The target, programmed cell death protein 5, offers a largely helical site where tyrosine rings and methionine lie among glutamines and lysines. A binder must cover the greasy parts without stranding polar groups that give up their water.

Target sequence: MADEELEALRKQRLAELQAKHGDPGDAAQQEAKQREAEMRNSILAQVLDQSARARLSNLALVKPEKTKAVENYLIQMARYGQLSGKVSEQGLIEILEKVSQQTEKKTTVKFNRRKVMDSDEDDADY

Starting nanobody: EVQLVESGGGLVQAGGSLGLSCSASGLTSSIFLTGWYRQAPGKQREFVARIAIFLPPQYADTVKGRFTISRDNAKNTVYLQMNSLKPEDTAVYYCSSLDFDNEQYWGQGTLVTVSS

Co-folded model of the target and the binder:
């Protein structure tokens, strides 16, 4: 990551926000949010081919939690240099399936635990 | 929320071996990445090893071939096997995990002292 280049961009965007709003506290917070979103989008554009990126954008409309989980995974793996080249649409589908299996097992276990306890109460064969 | 507890630190002679453990409790099924970092006195914390779901482990160049990270999902525990230890490996070793919401958790650390 080019720290000096990133700092210059941040200062420029902060000045723009201050000119619009005149409130340095809100402008700094807004600039920080804008910078983070731009960085995330830049990394995703580097690690996903165009078809994969479009699929993830469409998924965000229907399953935003799953999309965020996969985005966080991809961004961190990219930062650690564990992605070799761009992920294809088929590669993204495989990652989505693996993340969904892991996260749905957690959700299903919590939901099943509550239902199993309710069934145990109703199952008072004692 | 996730809690991480390191164990296994201690005093060992140069050339020796030591195994560290990082036990996780709480909502551990959301964790996709766990790593080991170390901090020697007066130095910045540095990366040692990491292991992510679906991917092979990664190591810092200074520990490749000597350290091995592994995971036991049934015990929610990540291990760091340290072989061929050098005095330069002396540090407080920290475990850190990252979940799918991008929340990062840290243990309190375990001291490893390698005497010459």
């Amino acid at each position: 990551m080019a720290d000096e280049e990133l700092e210059a961009l941040r200062k420029q965007r902060l000045a723009e926000l201050q000119a619009k709003h005149g409130d340095p506290g809100d402008a700094a917070q807004q600039e920080a949010k804008q910078r983070e979103a731009e960085m995330r989008n830049s990394i995703l554009a580097q690690v996903l081919d165009q078809s994969a990126r479009a699929r993830l954008s469409n998924l965000a409309l229907v399953k935003p939690e799953k999309t965020k989980a996969v985005e966080n995974y991809l961004i961190q793996m990219a930062r650690y240099g564990q992605l070799s080249g761009k992920v294809s649409e088929q590669g993204l589908i495989e990652i989505l399936e693996k993340v969904s299996q892991q996260t749905e097992k957690k959700t299903t276990v919590k939901f099943n635990r509550r239902k199993v306890m309710d069934s145990d109460e109703d199952d008072a064969d004692y | 929320e996730v809690q991480l507890v390191e164990s296994g630190g201690g005093l060992v002679q140069a050339g020796g071996s030591l195994g560290l453990s990082c036990s996780a409790s709480g909502l551990t099924s959301s964790i996709f990445l766990t790593g080991w970092y170390r901090q020697a006195p007066g130095k910045q914390r540095e990366f040692v090893a990491r292991i992510a779901i679906f991917l092979p482990p990664q190591y810092a160049d200074t520990v490749k071939g000597r350290f091995t990270i592994s995971r036991d999902n049934a015990k929610n525990t990540v291990y760091l096997q340290m072989n061929s230890l050098k005095p330069e490996d002396t540090a407080v070793y920290y475990c850190s995990s990252l979940d799918f919401d991008n929340e990062q958790y840290w243990g309190q650390g375990t001291l490893v002292t390698v005497s010459s």

The structures and binding outcomes here are all computed, not measured. Numbering runs sequentially along each chain, not by an antibody scheme. Mutated residues belong to the binder and their contact partners to the target. The parent is the best design so far, initially the starting nanobody.

## Trial 1

Problem: Ser30 in CDR1 grazes target Lys106, while Asn102 in CDR3 touches Asn72 and hydrogen-bonds to Gln76. Do S30I and N102W make a better or worse predicted binder?

Solution: A far worse one, with no reliable pose. Tryptophan may be too bulky for this polar contact, though S30I could also contribute.

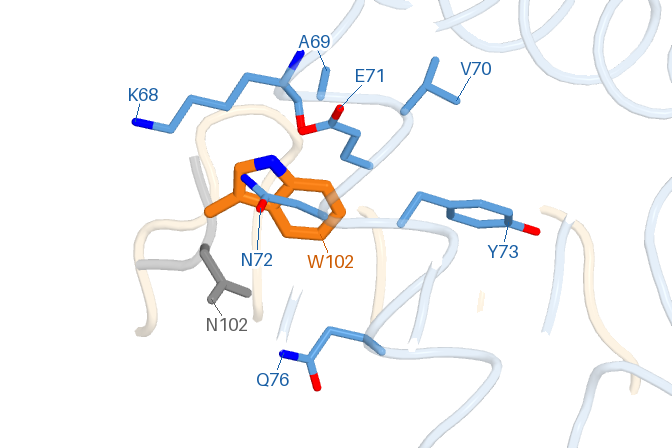
N102W, overlaid on the parent's pose near target Asn72 and Gln76, with the old side chain gray, the new orange and target residues blue. Dashes in these pictures mark polar contacts in a single prediction; the text follows the consensus of the predictions, so the two can differ.

## Trial 2

Problem: Leu33 in CDR1 meets target Tyr80. Phe100 in CDR3 lies against Ala69, Tyr73, Val99 and Thr103, its backbone bonded to Asn72. A colleague expects L33P with F100Y to bind more poorly. Does the prediction agree?

Solution: Yes, by a wide margin, and the placement is uncertain. Proline may distort CDR1.

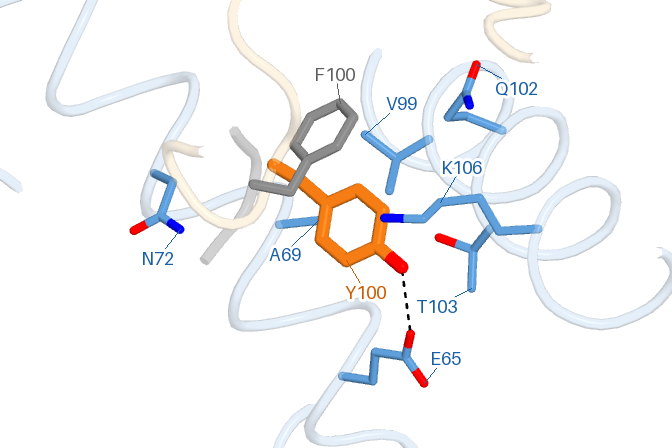
F100Y near target Ala69, Val99 and Thr103.

## Trial 3

Problem: Ser30 and CDR3's Asp101 only brush target Lys106 and Asn72, respectively. What do S30E and D101S do to predicted affinity?

Solution: They lower it sharply, leaving no trustworthy pose. Such faint original contacts do not explain the loss.

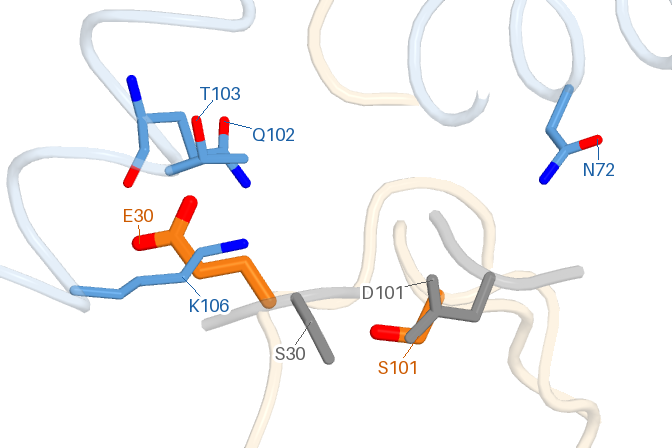
S30E and D101S, overlaid on the parent's pose near target Asn72 and Lys106.

## Trial 4

Problem: Ser29 in CDR1 touches target Lys106 and bonds through its backbone to Gln102; Leu33 meets Tyr80. Are S29L and L33T worth keeping?

Solution: No, predicted binding collapses, with no dependable pose. Leucine may suit the polar edge poorly, or threonine may cover less of Tyr80.

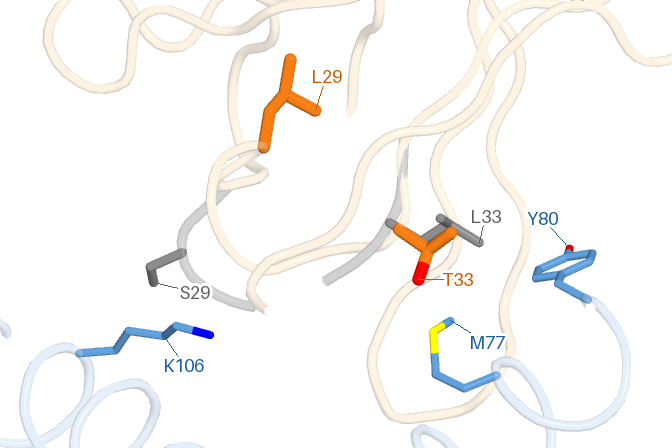
L33T and S29L, overlaid on the parent's pose near target Tyr80 and Lys106.

## Trial 5

Problem: In CDR2, Phe54 rests on target Tyr73 and Lys98, and Leu55 on Met77 and Gln82. Briefly: F54V with L55I, and predicted binding?

Solution: Severely impaired, with the pose unresolved. Valine probably cannot replace a ring's broad contact, although L55I may share responsibility.

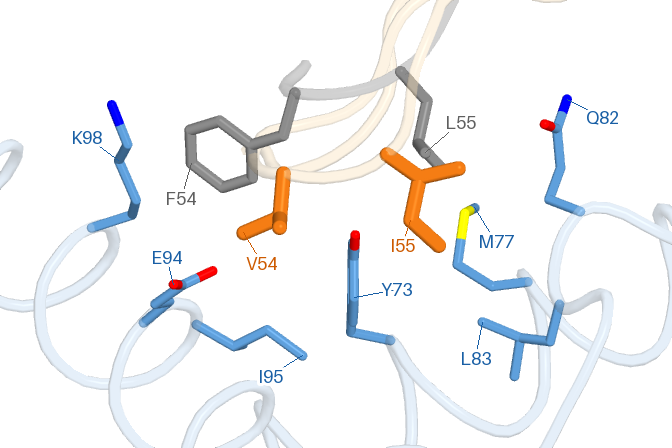
F54V and L55I near target Tyr73, Met77 and Lys98.

## Trial 6

Problem: The backbone of CDR2's Ile53 hydrogen-bonds to target Tyr73, and Leu55 contacts Met77 and Gln82. Do I53Y and L55V give a better or worse predicted binder?

Solution: A much worse one, without a credible pose. The added ring, or valine's branching beside the backbone, might disturb the loop.

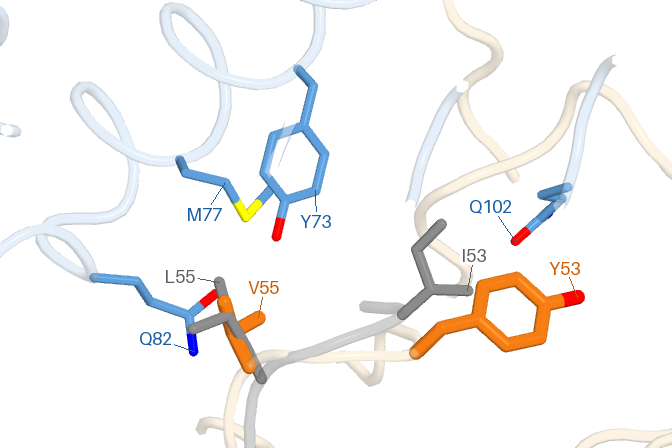
L55V and I53Y, overlaid on the parent's pose near target Tyr73 and Met77.

## Trial 7

Problem: Ile53 still bonds to target Tyr73, and Leu55 touches Met77 and Gln82. Is a colleague right to expect poorer binding from I53L with L55A?

Solution: No, predicted binding strengthens, and this variant becomes the parent. Leu53 keeps the backbone bond, while Ala55 touches only Gln82. With no contact gained, an easier loop fit is plausible, but neither mutation can be credited alone.

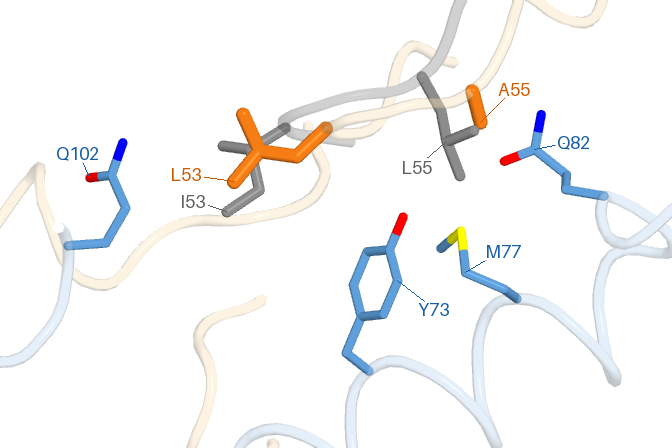
L55A and I53L near target Tyr73, Met77 and Gln82.

## Trial 8

Problem: Gln58 in CDR2 touches target Gln82 and hydrogen-bonds to Tyr80's backbone; Phe100 lies against the Ala69 and Val99 patch. What do Q58E and F100Y do to predicted affinity?

Solution: It plunges, and no convincing pose emerges. Glutamate cannot donate a hydrogen bond to a backbone carbonyl as glutamine can, a possible cause.

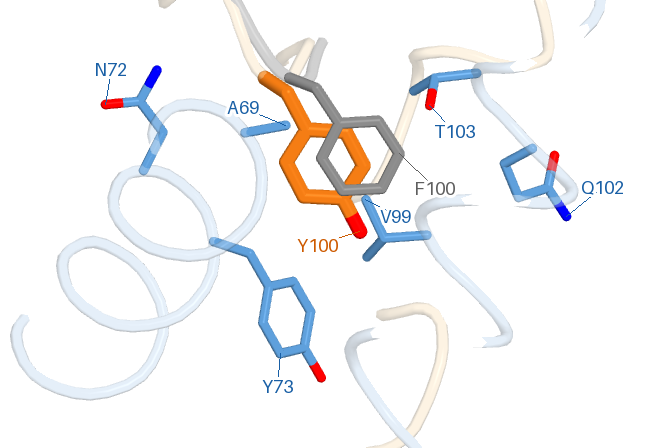
F100Y, overlaid on the parent's pose near target Ala69, Tyr73 and Val99.

## Trial 9

Problem: Phe54 and Phe100 both contact target Tyr73, with Lys98 and Val99 among their respective partners. Would F54V and F100L be worth adopting?

Solution: No, modelled binding falls steeply and placement is doubtful. Removing both rings probably sacrifices too much nonpolar contact.

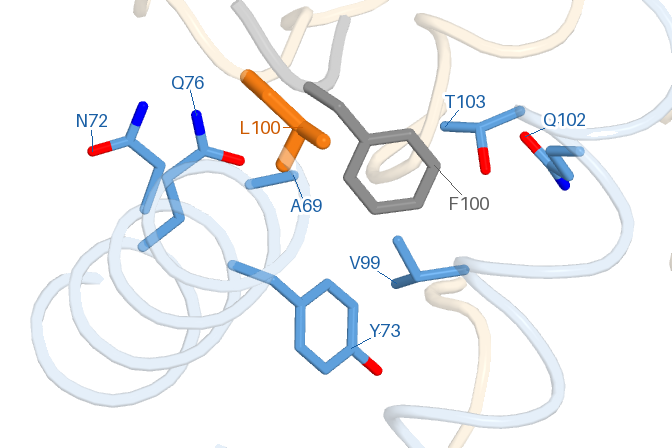
F100L near target Ala69, Tyr73 and Val99.

## Trial 10

Problem: Ser29 now just skims target Gln102, and Arg50 in CDR2 lies against Tyr80. Briefly: S29L with R50I, and predicted binding?

Solution: Greatly weakened, with no settled pose. Isoleucine lacks arginine's reach and its charged attraction to aromatic rings, but S29L also appeared in an earlier loss.

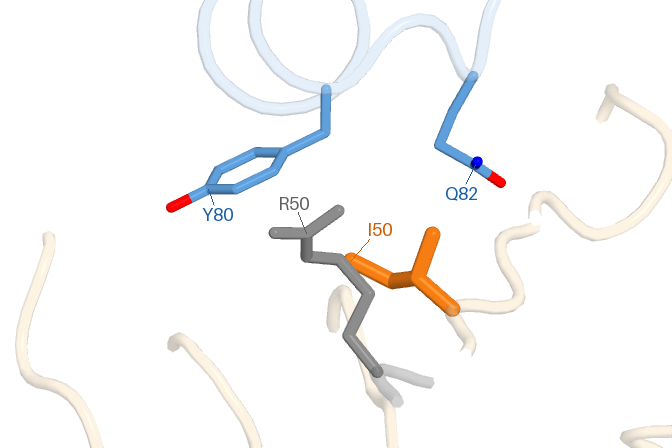
R50I near target Tyr80 and Gln82.

## Trial 11

Problem: Phe32 in CDR1 spans target Tyr73, Gln76 and Met77; Asn102 touches Asn72. Do F32L and N102R make a better or worse predicted binder?

Solution: Far worse, and the pose is unreliable. Leucine may cover the helix less fully, or arginine may crowd it.

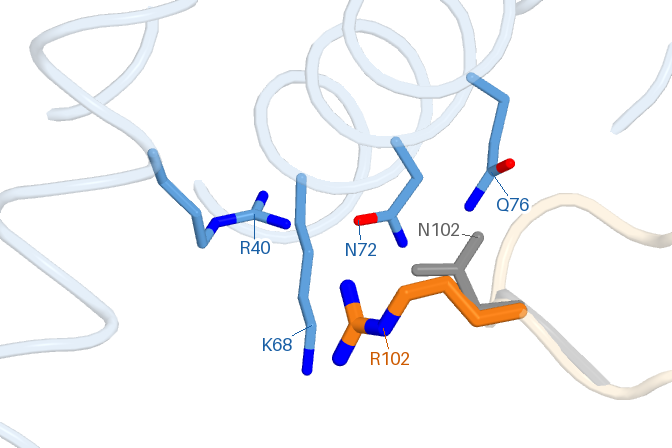
N102R, overlaid on the parent's pose near target Lys68, Asn72 and Gln76.

## Trial 12

Problem: Phe100 contacts target Ala69, Tyr73, Val99 and Thr103, while Asp101 grazes Asn72. A colleague expects F100Y with D101S to bind more poorly. Does the prediction agree?

Solution: No, it is comparable, and the parent stays. Tyr100 keeps the old contacts and adds a hydrogen bond to target Gln102, as does binder Ile31's backbone; Ser101 still grazes Asn72. The new bonds may merely repay the cost of displacing water. This tolerance casts suspicion on the earlier partners, L33P, S30E and Q58E.

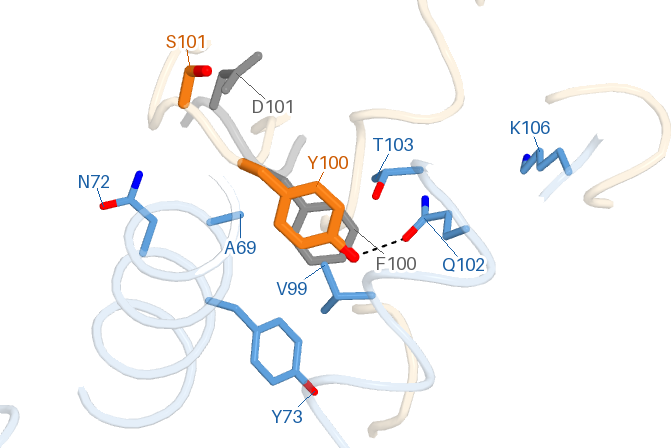
F100Y and D101S near target Asn72, Val99 and Gln102.

## Trial 13

Problem: Ser29 and Asp101 make only glancing contact with target Gln102 and Asn72, respectively. What do S29L and D101E do to predicted affinity?

Solution: They cut it drastically, with no secure pose. The contacts offer no explanation, but every variant carrying S29L has fared badly.

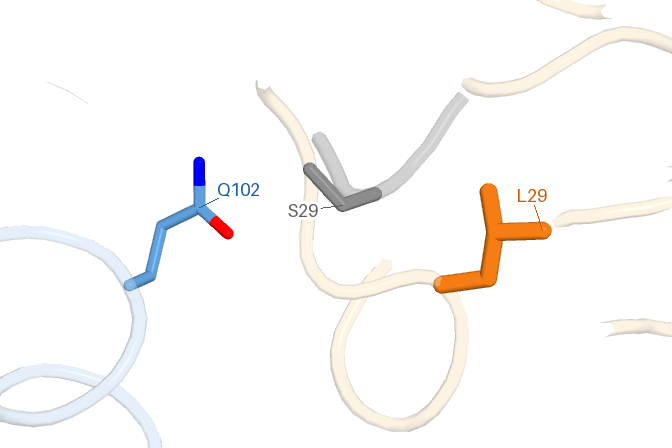
S29L near target Gln102.

## Trial 14

Problem: Phe54 meets target Tyr73 and Lys98; Phe100 covers Ala69, Tyr73 and Val99. Are F54L and F100D worth keeping?

Solution: No, predicted binding drops heavily and the pose is indeterminate. Both rings go, and burying aspartate against nonpolar groups is probably costly.

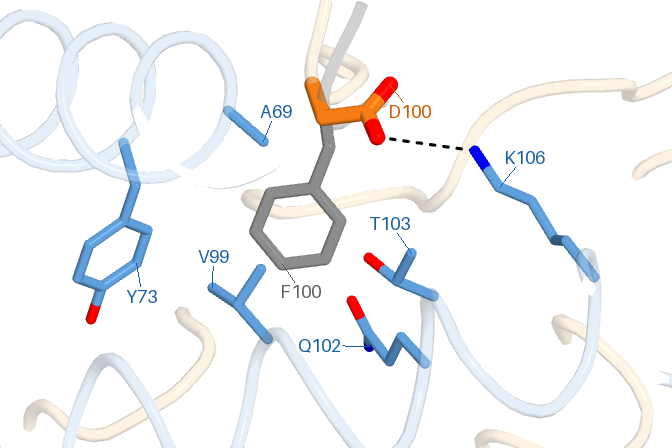
F100D near target Ala69, Tyr73 and Val99.

## Trial 15

Problem: Leu33 touches target Tyr80, and Phe54 touches Tyr73 and Lys98. Briefly: L33I with F54D, and predicted binding?

Solution: Impaired. Ile33 retains Tyr80, and binder Phe100 gains contact with Gln102. Asp54 forms a salt bridge with Lys98 but loses Tyr73, suggesting that an exposed charge pair cannot replace ring packing, though L33I is not separately tested.

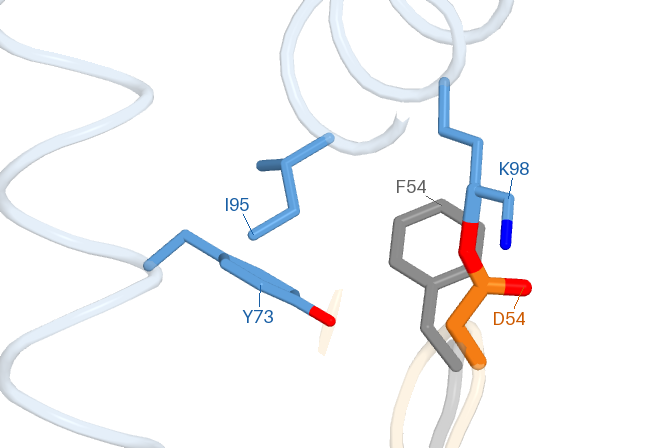
F54D near target Tyr73 and Lys98.

## Trial 16

Problem: Arg50 lies on target Tyr80, and Phe54 on Tyr73 and Lys98. Do R50I and F54Y yield a better or worse predicted binder?

Solution: A far worse one, docked differently. Ile50 meets target Ala32, while Tyr54 contacts Glu36, Met39, Arg40, Ile75 and Arg79, with a backbone bond to Glu36. Either mutation may have destabilized the original arrangement.

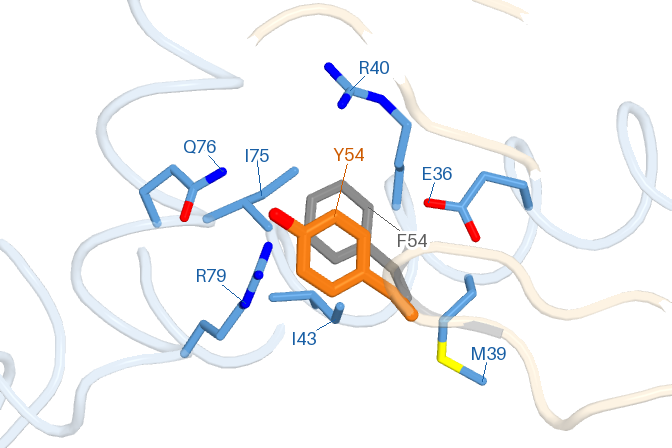
F54Y, with the old binder overlaid on the new pose near target Glu36, Met39 and Arg40.

## Trial 17

Problem: Ala52 in CDR2 touches target Met77, and Leu98 in CDR3 touches Gln76. Is a colleague right to expect poorer binding from A52F with L98F?

Solution: No, predicted binding improves, and both mutations are kept. Phe52 reaches Gln76, Met77, Tyr80 and Gln82, while Phe98 stays on Gln76. The pose shifts: binder Phe32 gains Asn72, Leu33 gains Gln76 and Ala55 gains Met77, but Leu53 loses its bond to Tyr73. Phe52 plausibly fills spare space, although L98F may contribute.

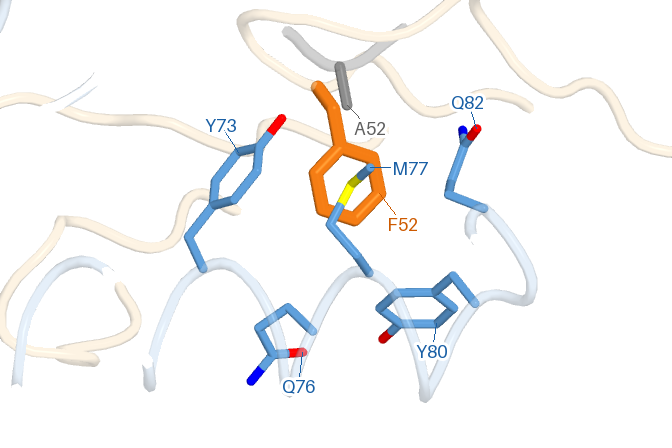
A52F near target Gln76, Met77, Tyr80 and Gln82.

## What this target wants

The best design carries A52F, I53L, L55A and L98F. It is predicted to bind far better than the starting nanobody, with moderate confidence in the interface.

Final sequence: EVQLVESGGGLVQAGGSLGLSCSASGLTSSIFLTGWYRQAPGKQREFVARIFLFAPPQYADTVKGRFTISRDNAKNTVYLQMNSLKPEDTAVYYCSSFDFDNEQYWGQGTLVTVSS

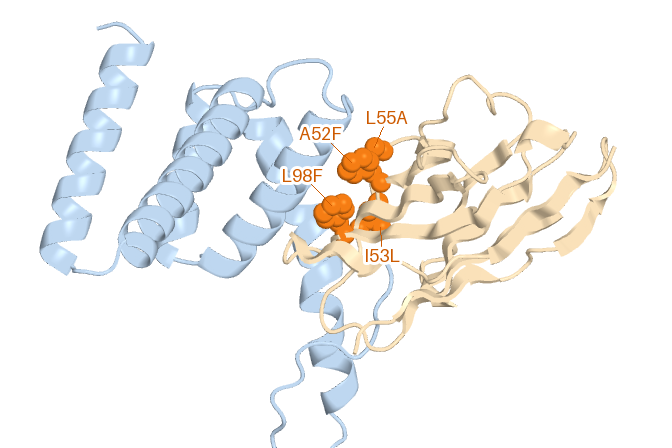
The final complex, with the target pale blue, the binder pale orange and side chains that differ from the start as orange spheres.

The predictions favor aromatic coverage of the target helix bearing Tyr73, Gln76, Met77 and Tyr80, supplied by binder Phe32, Phe52, Phe54, Phe98 and Phe100. Tyrosine appears tolerated at binder position 100, while leucine at 53 and a small alanine at 55 work together.

Around these rings, the modelled binder keeps Leu33 and Arg50 against target Tyr80. Its hydrogen bonds run from Gln58 to Tyr80's backbone, Asn102 to Gln76, and Ser30 to Gln102's backbone, and from the backbones of Pro56 and Phe100 to Gln82 and Asn72.

Because mutations came in pairs, the cautions are tentative. The predictions disfavor replacing binder Phe54 or Arg50, losing the ring at 100, enlarging Ser29, Ser30 or Asn102, and introducing proline at 33 or glutamate at 58.